# A nanobody against liver-like fatty acid-binding protein from Liolophura japonica

Target sequence: MDKFVGKWEQTATENMENYLKATDVPESDIKKALELLGSGLHETIEISGNDVTITESGNTSSNQQVKKGTLGQEVDFTYHSGQTCKLLFSLEGGDLVETTKGKHTTRVVRKVDGNTMTHLLTAGNVTATRTFKKP

Starting nanobody, numbered sequentially along the chain: QVQLQESGGGLVQAGGSLRLSCAASGTISSYFVTGWYRQAPGKQREWVAGISGDGSTYYADFVKGRFTISRDNAKNTVFLQMNSLKPEDTAVYYCNRDLELFPYVSLPWGKGTQVTVSS

A model of the two together, with the target as the first chain:
Amino acid sequence: MDKFVGKWEQTATENMENYLKATDVPESDIKKALELLGSGLHETIEISGNDVTITESGNTSSNQQVKKGTLGQEVDFTYHSGQTCKLLFSLEGGDLVETTKGKHTTRVVRKVDGNTMTHLLTAGNVTATRTFKKP
Amino acid sequence: QVQLQESGGGLVQAGGSLRLSCAASGTISSYFVTGWYRQAPGKQREWVAGISGDGSTYYADFVKGRFTISRDNAKNTVFLQMNSLKPEDTAVYYCNRDLELFPYVSLPWGKGTQVTVSS
């Protein structure tokens, strides 16, 4: 879907503290993790046919995370740290859904309305929101 | 709060060994990955090795078989044993700790420890 394509800048988050707790970030690290997740993050989405490429990048590191898959096809994915998971991109009701199965099972639903993209992140029974805009 | 401090660098001849230490001042979570990175002058910082909280280890291809990452939970310390060192291993070595589900987000980088391998 062309509506997802582009460069997106994170502008807001909701309930990320509970999401971090649900994904086992220690209490002593929560404040710092929220600070790192709260600003300067970018997401670039490229779509060619059924091929999806999502690049995540931060504001203080040259580290990028590139996730690449074909809609409906589960693929092996290796983080730059060497950890692996099973990655699946799908379309559900016009929303781009990312499912990751590894140490955690997580689900990210991407919804676009105009120049705003919303991520609904789910781990267990916790749902958090990340909001992005096109610059 | 968790703070990481690198040590153990130095000058060594090619073929020699060094052991780097990454001391943590806080609790190491099973979901955090501690990684070693290096940066040579004029080059980008590159990942070298990692150890997850469950003890799983990971290595970049260019160091596989020569470097070993390990952890001493009693001392809150992660080590990088570097054997068969080559001049191209010369760099400032950093440790860092990534959020497991957001690995492009990491703690601020420290000063690192210099490793110099002479021919």

All structures and binding effects described here are computed, and none is measured.

## Tyr31 to Trp and Tyr58 to Glu

Swapping Tyr31 to Trp in CDR1 and Tyr58 to Glu in CDR2 is predicted to be neutral for binding. Tyr31 rests against target Asp24. The larger Trp also reaches target Thr23 and Val25 and hydrogen-bonds to the Asp24 backbone. Glu58, meanwhile, keeps tyrosine's contact with target Gly82 but loses Gln83. A gain and a loss may cancel, though neither swap is tested alone. The starting design remains the parent.

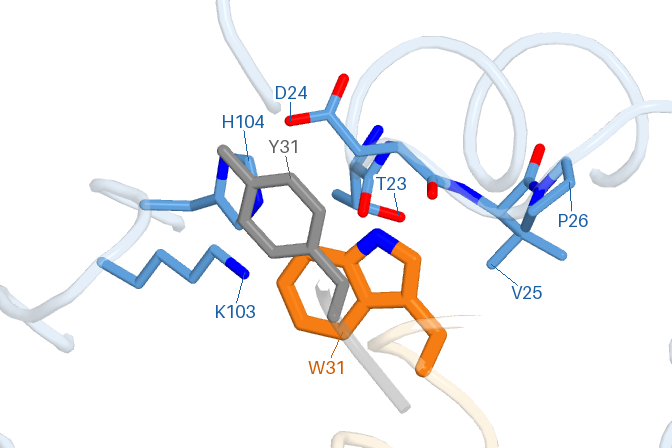
Tyr31 to Trp near target Thr23, Asp24 and Val25, with the old side chain gray, the new one orange and target residues blue. These views use one predicted model apiece and draw its polar contacts as dashes; the text counts only contacts that most of the models share.

## Leu101 to Thr and Ser106 to Asn

Checked in silico, Leu101 to Thr with Ser106 to Asn, both in CDR3, looks like a wash. Thr101 gives up leucine's packing against target Thr23 and His104 and only grazes Tyr79. Asn106 settles against target Asn63, which serine merely brushes. Neither swap is kept.

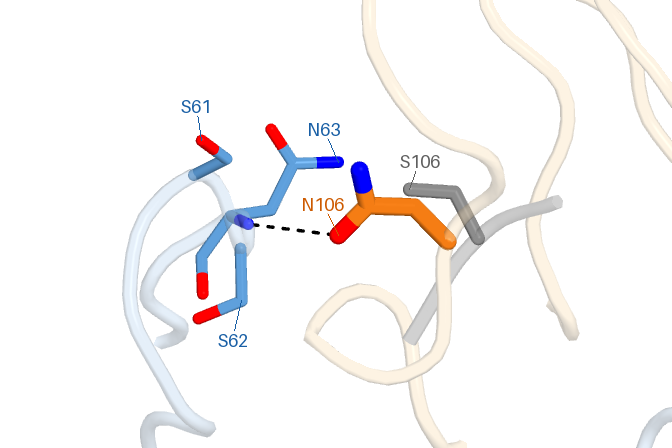
Ser106 to Asn beside target Ser61, Ser62 and Asn63.

## Val33 to Glu

What Val33 to Glu produces in the model is essentially unaltered binding. Both side chains at this CDR1 position lie against target Ser81, and the carboxylate finds no hydrogen bond to the target in this parent. Valine stays.

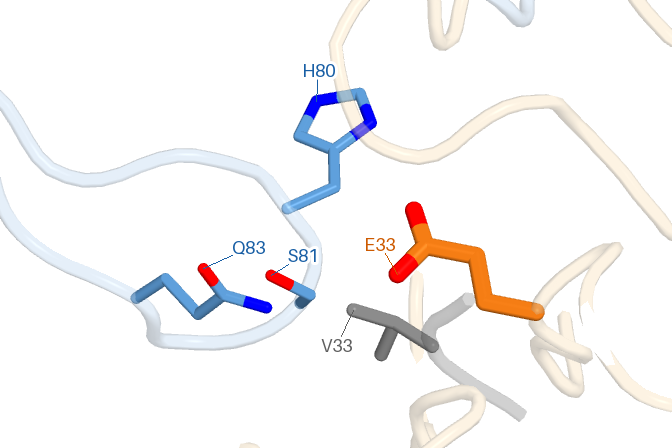
Val33 to Glu near target His80, Ser81 and Gln83.

## Tyr104 to Ser and Ser106 to Gly

The CDR3 mutant combining Tyr104 to Ser and Ser106 to Gly is computed to enhance affinity. Tyr104 contacts target Glu56, Ser57 and Gln65 and hydrogen-bonds to Arg130, whereas Ser104 only skims target Asn63. Position 106 makes little contact before or after.

The gains appear elsewhere: binder Asn96 hydrogen-bonds to target Asn63, and binder Trp109 meets target Ser62. Smaller residues may let the loop seat differently, but neither swap can take the credit alone. This mutant becomes the parent.

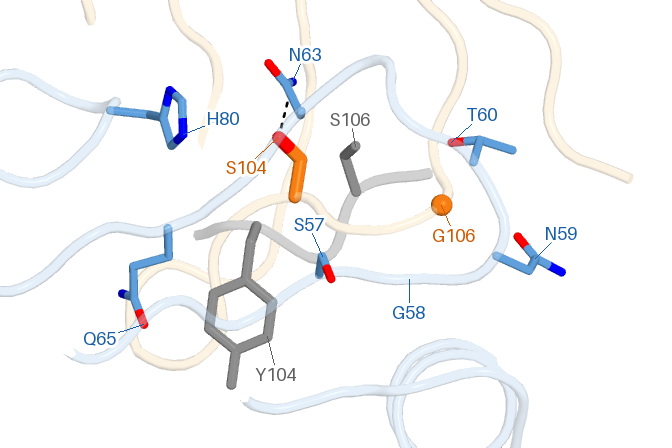
Tyr104 to Ser and Ser106 to Gly near target Ser57, Thr60, Asn63 and Gln65.

## Leu99 to Glu

With Leu99 to Glu in CDR3, predicted affinity falls sharply. Leucine sits against Ala33 in a target helix, while the mutant cannot be placed reliably on the target. A likely reason is the cost of stripping water from a charge beside a nonpolar surface. Leucine is retained.

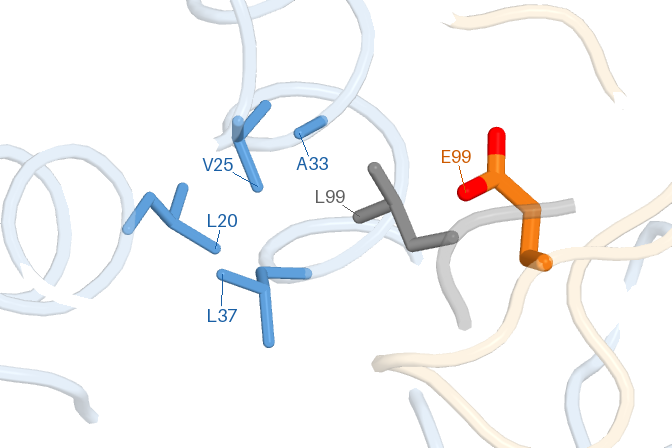
Leu99 to Glu among target Leu20, Val25, Ala33 and Leu37.

## Asp98 to Pro

Asp98 to Pro in CDR3 is unfavorable for modelled binding. Aspartate lightly touches target Asn63 and His80, and proline has no lasting contact. Hydrogen bonds also vanish between binder Trp47 and the target His80 backbone, and between binder Asn96 and target Asn63. Proline's restricted backbone may distort the loop. The parent is unchanged.

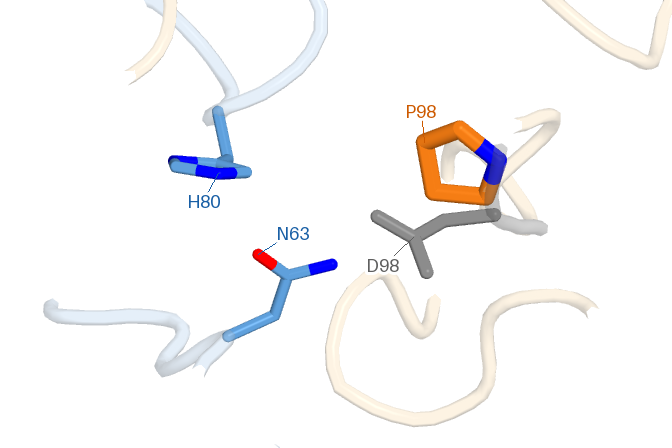
Asp98 to Pro near target Asn63 and His80.

## Ile28 to Leu

In silico, Ile28 to Leu in CDR1 looks like an even trade. Leucine loosens isoleucine's contact with target Lys32, while binder Asp98 gains packing against target His80. The two isomers are similarly hydrophobic, which may explain the indifference. Isoleucine stays.

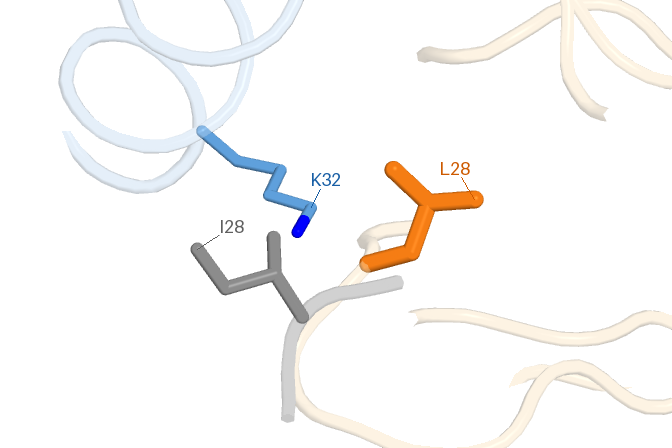
Ile28 to Leu beside target Lys32, with the old binder laid onto the new pose.

## Gly50 to Pro and Ser104 to Gly

Gly50 to Pro in CDR2, together with Ser104 to Gly in CDR3, produces weaker predicted binding. Position 50 loses its faint contact with target Ser81, and position 104 remains marginal. The binder shifts: its Tyr58 leaves target Gln83, its Trp47 gains packing against target His80, and its Asp98 replaces Asn96 in bonding to target Asn63. Either change in backbone freedom could be responsible, and both are dropped.

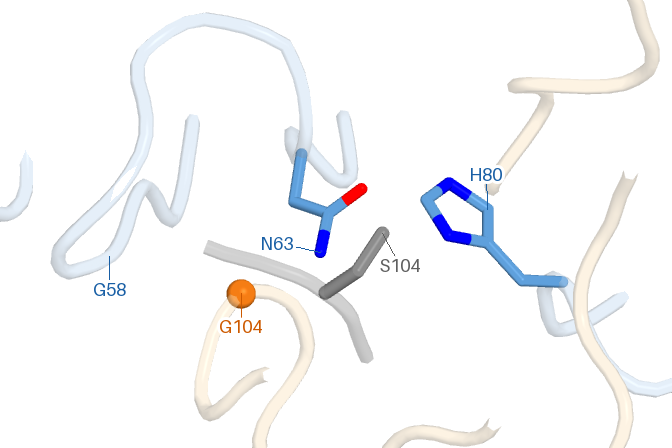
Ser104 to Gly near target Gly58, Asn63 and His80.

## Val33 to Glu alongside Ser104 and Gly106

On the current parent, Val33 to Glu is predicted to be an affinity-enhancing change. Where valine simply leans on target Ser81, glutamate now lies against His80 and Ser81, hydrogen-bonding to the backbone of both and to the serine side chain. Binder Thr27 also reaches target Lys32, and binder Asn96 meets target His80.

The same swap is neutral on the starting design. Hydrogen bonds need precise geometry, which the intervening CDR3 swaps seem to supply. Glu33 is carried forward.

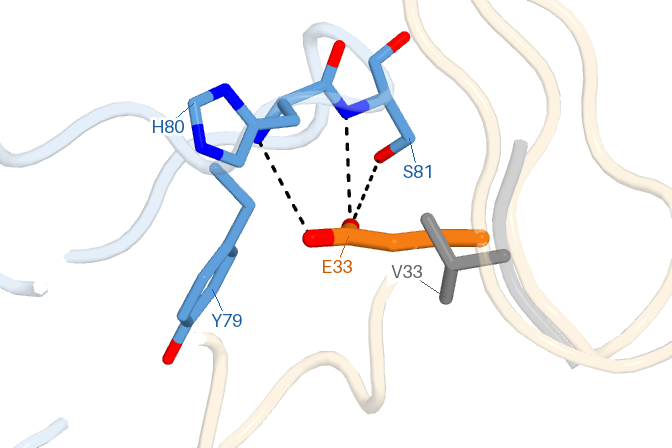
Val33 to Glu near target Tyr79, His80 and Ser81.

## Leu101 to Gly

When Leu101 to Gly modifies CDR3, computed affinity rises. Leucine contacts target Thr23 and Tyr79, while glycine only grazes Gln65 and Tyr79. Next door, binder Phe102 moves from target Met16, Tyr19 and Leu37 to Lys67 and Phe77, and binder Glu33 gains target Tyr79.

Threonine here brings no predicted gain in the earlier double mutant, so glycine's flexibility may matter beyond its size, although the backgrounds differ. Gly101 joins the parent.

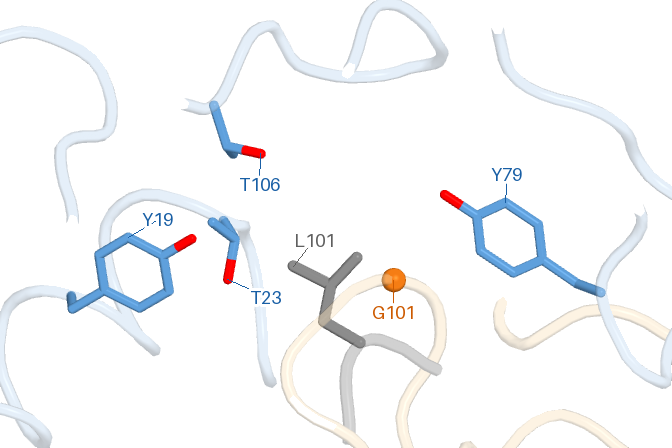
Leu101 to Gly near target Tyr19, Thr23 and Tyr79.

## Glu100 to Gly

Glu100 to Gly in CDR3 is expected to be unfavorable for binding. It removes a salt bridge to target Lys103, and binder Phe102 loses target Lys67, Phe77 and Tyr79. New hydrogen bonds to target Gln65 and the Ser62 backbone apparently fail to compensate. Glutamate is kept.

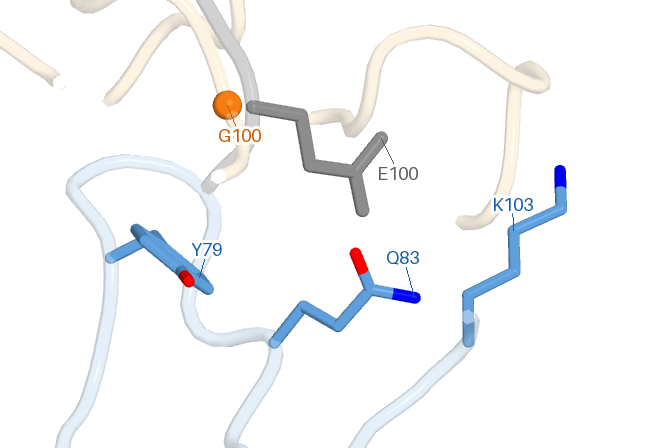
Glu100 to Gly near target Tyr79, Gln83 and Lys103.

## Asp98 to Arg

Checked computationally, Asp98 to Arg in CDR3 looks like an upgrade. Aspartate hardly reaches target Gln65 and His80, whereas arginine lies against target Asn63 and His80 and hydrogen-bonds to both. Its length and hydrogen-bond donors plausibly suit this polar patch, and proline offers neither.

The binder also repositions, bringing its Phe32 against target Asp29 and returning its Phe102 from target Lys67 to Met16 and Tyr19. This mutant is the new parent.

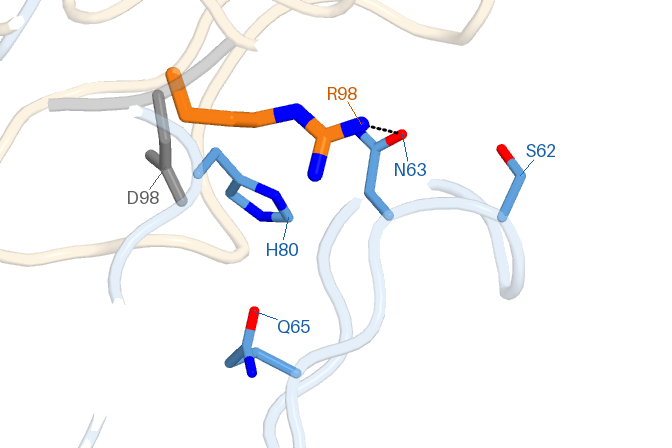
Asp98 to Arg near target Ser62, Asn63, Gln65 and His80.

## Gly35 to Asn

What Gly35 to Asn in CDR1 produces is much weaker predicted binding. Glycine just brushes target His80, while asparagine presses against Ser81. Binder Glu33 loses its packing against both target residues and its bond to the Ser81 backbone. Although hydrogen bonds form elsewhere, the added side chain seems to crowd Glu33 out of place. The swap is discarded.

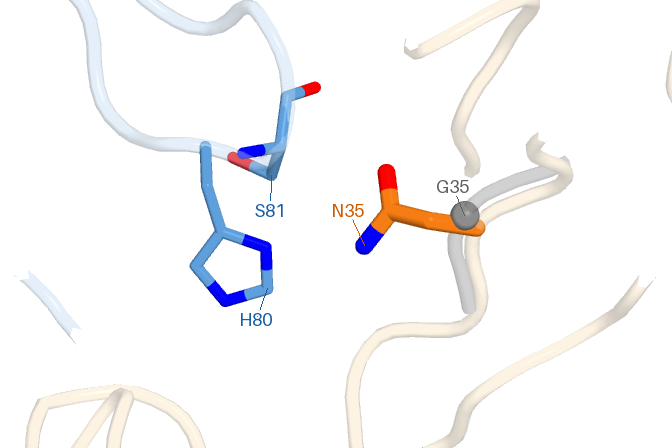
Gly35 to Asn beside target His80 and Ser81.

## Gly35 to His

The Gly35 to His mutant greatly reduces modelled affinity. Histidine likewise sits against target Ser81, and binder Glu33 loses its hydrogen bonds to that residue and its packing against target His80. Similar damage from two different side chains suggests that the problem is space. Glycine stays.

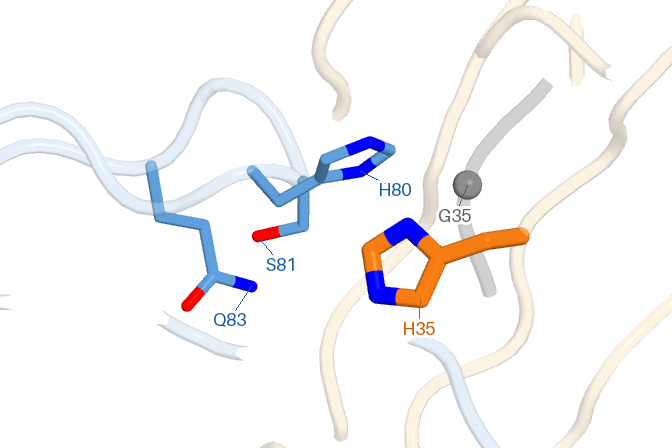
Gly35 to His near target His80, Ser81 and Gln83.

## Glu33 to Val

With the reversion of Glu33 to Val, predicted affinity falls steeply. Valine still touches target His80 and Ser81, but its side chain cannot hydrogen-bond. Binder Asn96 also loses its bond to target His80, and binder Pro103 leaves target Phe77 and Tyr79. Glu33 appears to organize this part of the interface and is retained.

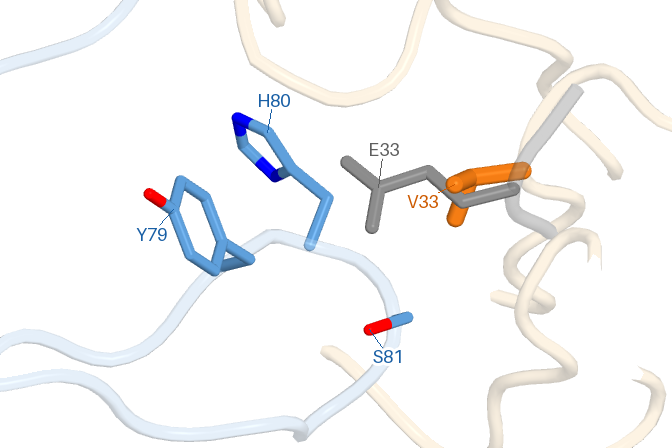
Glu33 to Val near target Tyr79, His80 and Ser81.

## Leu99 to Ile

Leu99 to Ile is neutral for computed binding. Isoleucine keeps the contacts with target Ala33 and Leu37 and picks up Leu36, which binder Phe32 loses. Set beside the glutamate mutant, this suggests that nonpolar character matters more here than branching. The parent stands.

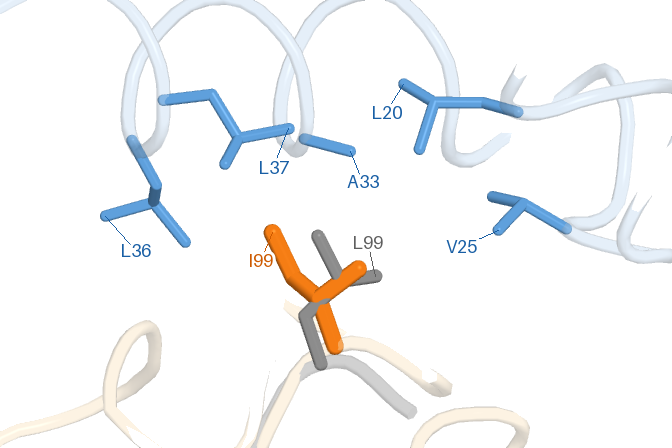
Leu99 to Ile near target Ala33, Leu36 and Leu37.

## What this target wants from a binder

The best design carries Val33 to Glu, Asp98 to Arg, Leu101 to Gly, Tyr104 to Ser and Ser106 to Gly. It is predicted to bind far better than the start, with a confidently modelled interface.

Final sequence: QVQLQESGGGLVQAGGSLRLSCAASGTISSYFETGWYRQAPGKQREWVAGISGDGSTYYADFVKGRFTISRDNAKNTVFLQMNSLKPEDTAVYYCNRRLEGFPSVGLPWGKGTQVTVSS

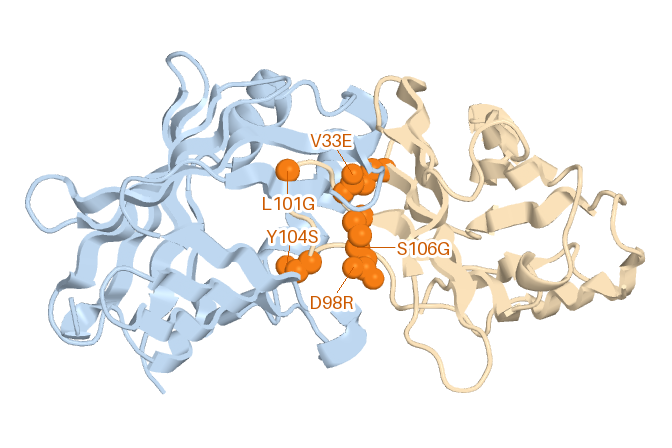
The final complex, with the target pale blue, the binder pale orange and side chains that differ from the start as orange spheres.

The predictions favor hydrogen-bonding partners for target Asn63, His80 and Ser81, chiefly binder Glu33 and Arg98, supported by Tyr37, Trp47 and Asn96. Against the target's nonpolar helical surface, they favor leucine or isoleucine at binder position 99. Binder Phe102 and Val105 also make hydrophobic contacts, and binder Asp54 forms a salt bridge with target Lys103, though no swap tests these positions.

Small residues are preferred in parts of CDR3: glycine at 101, and Ser104 with Gly106 as a pair. That preference does not extend to position 100, where glutamate fares better than glycine.

The predictions argue most strongly against a negative charge at binder position 99, added bulk at 35, and removing Glu33 once its hydrogen bonds are established. They also disfavor proline at 98 and the combination of Pro50 with Gly104.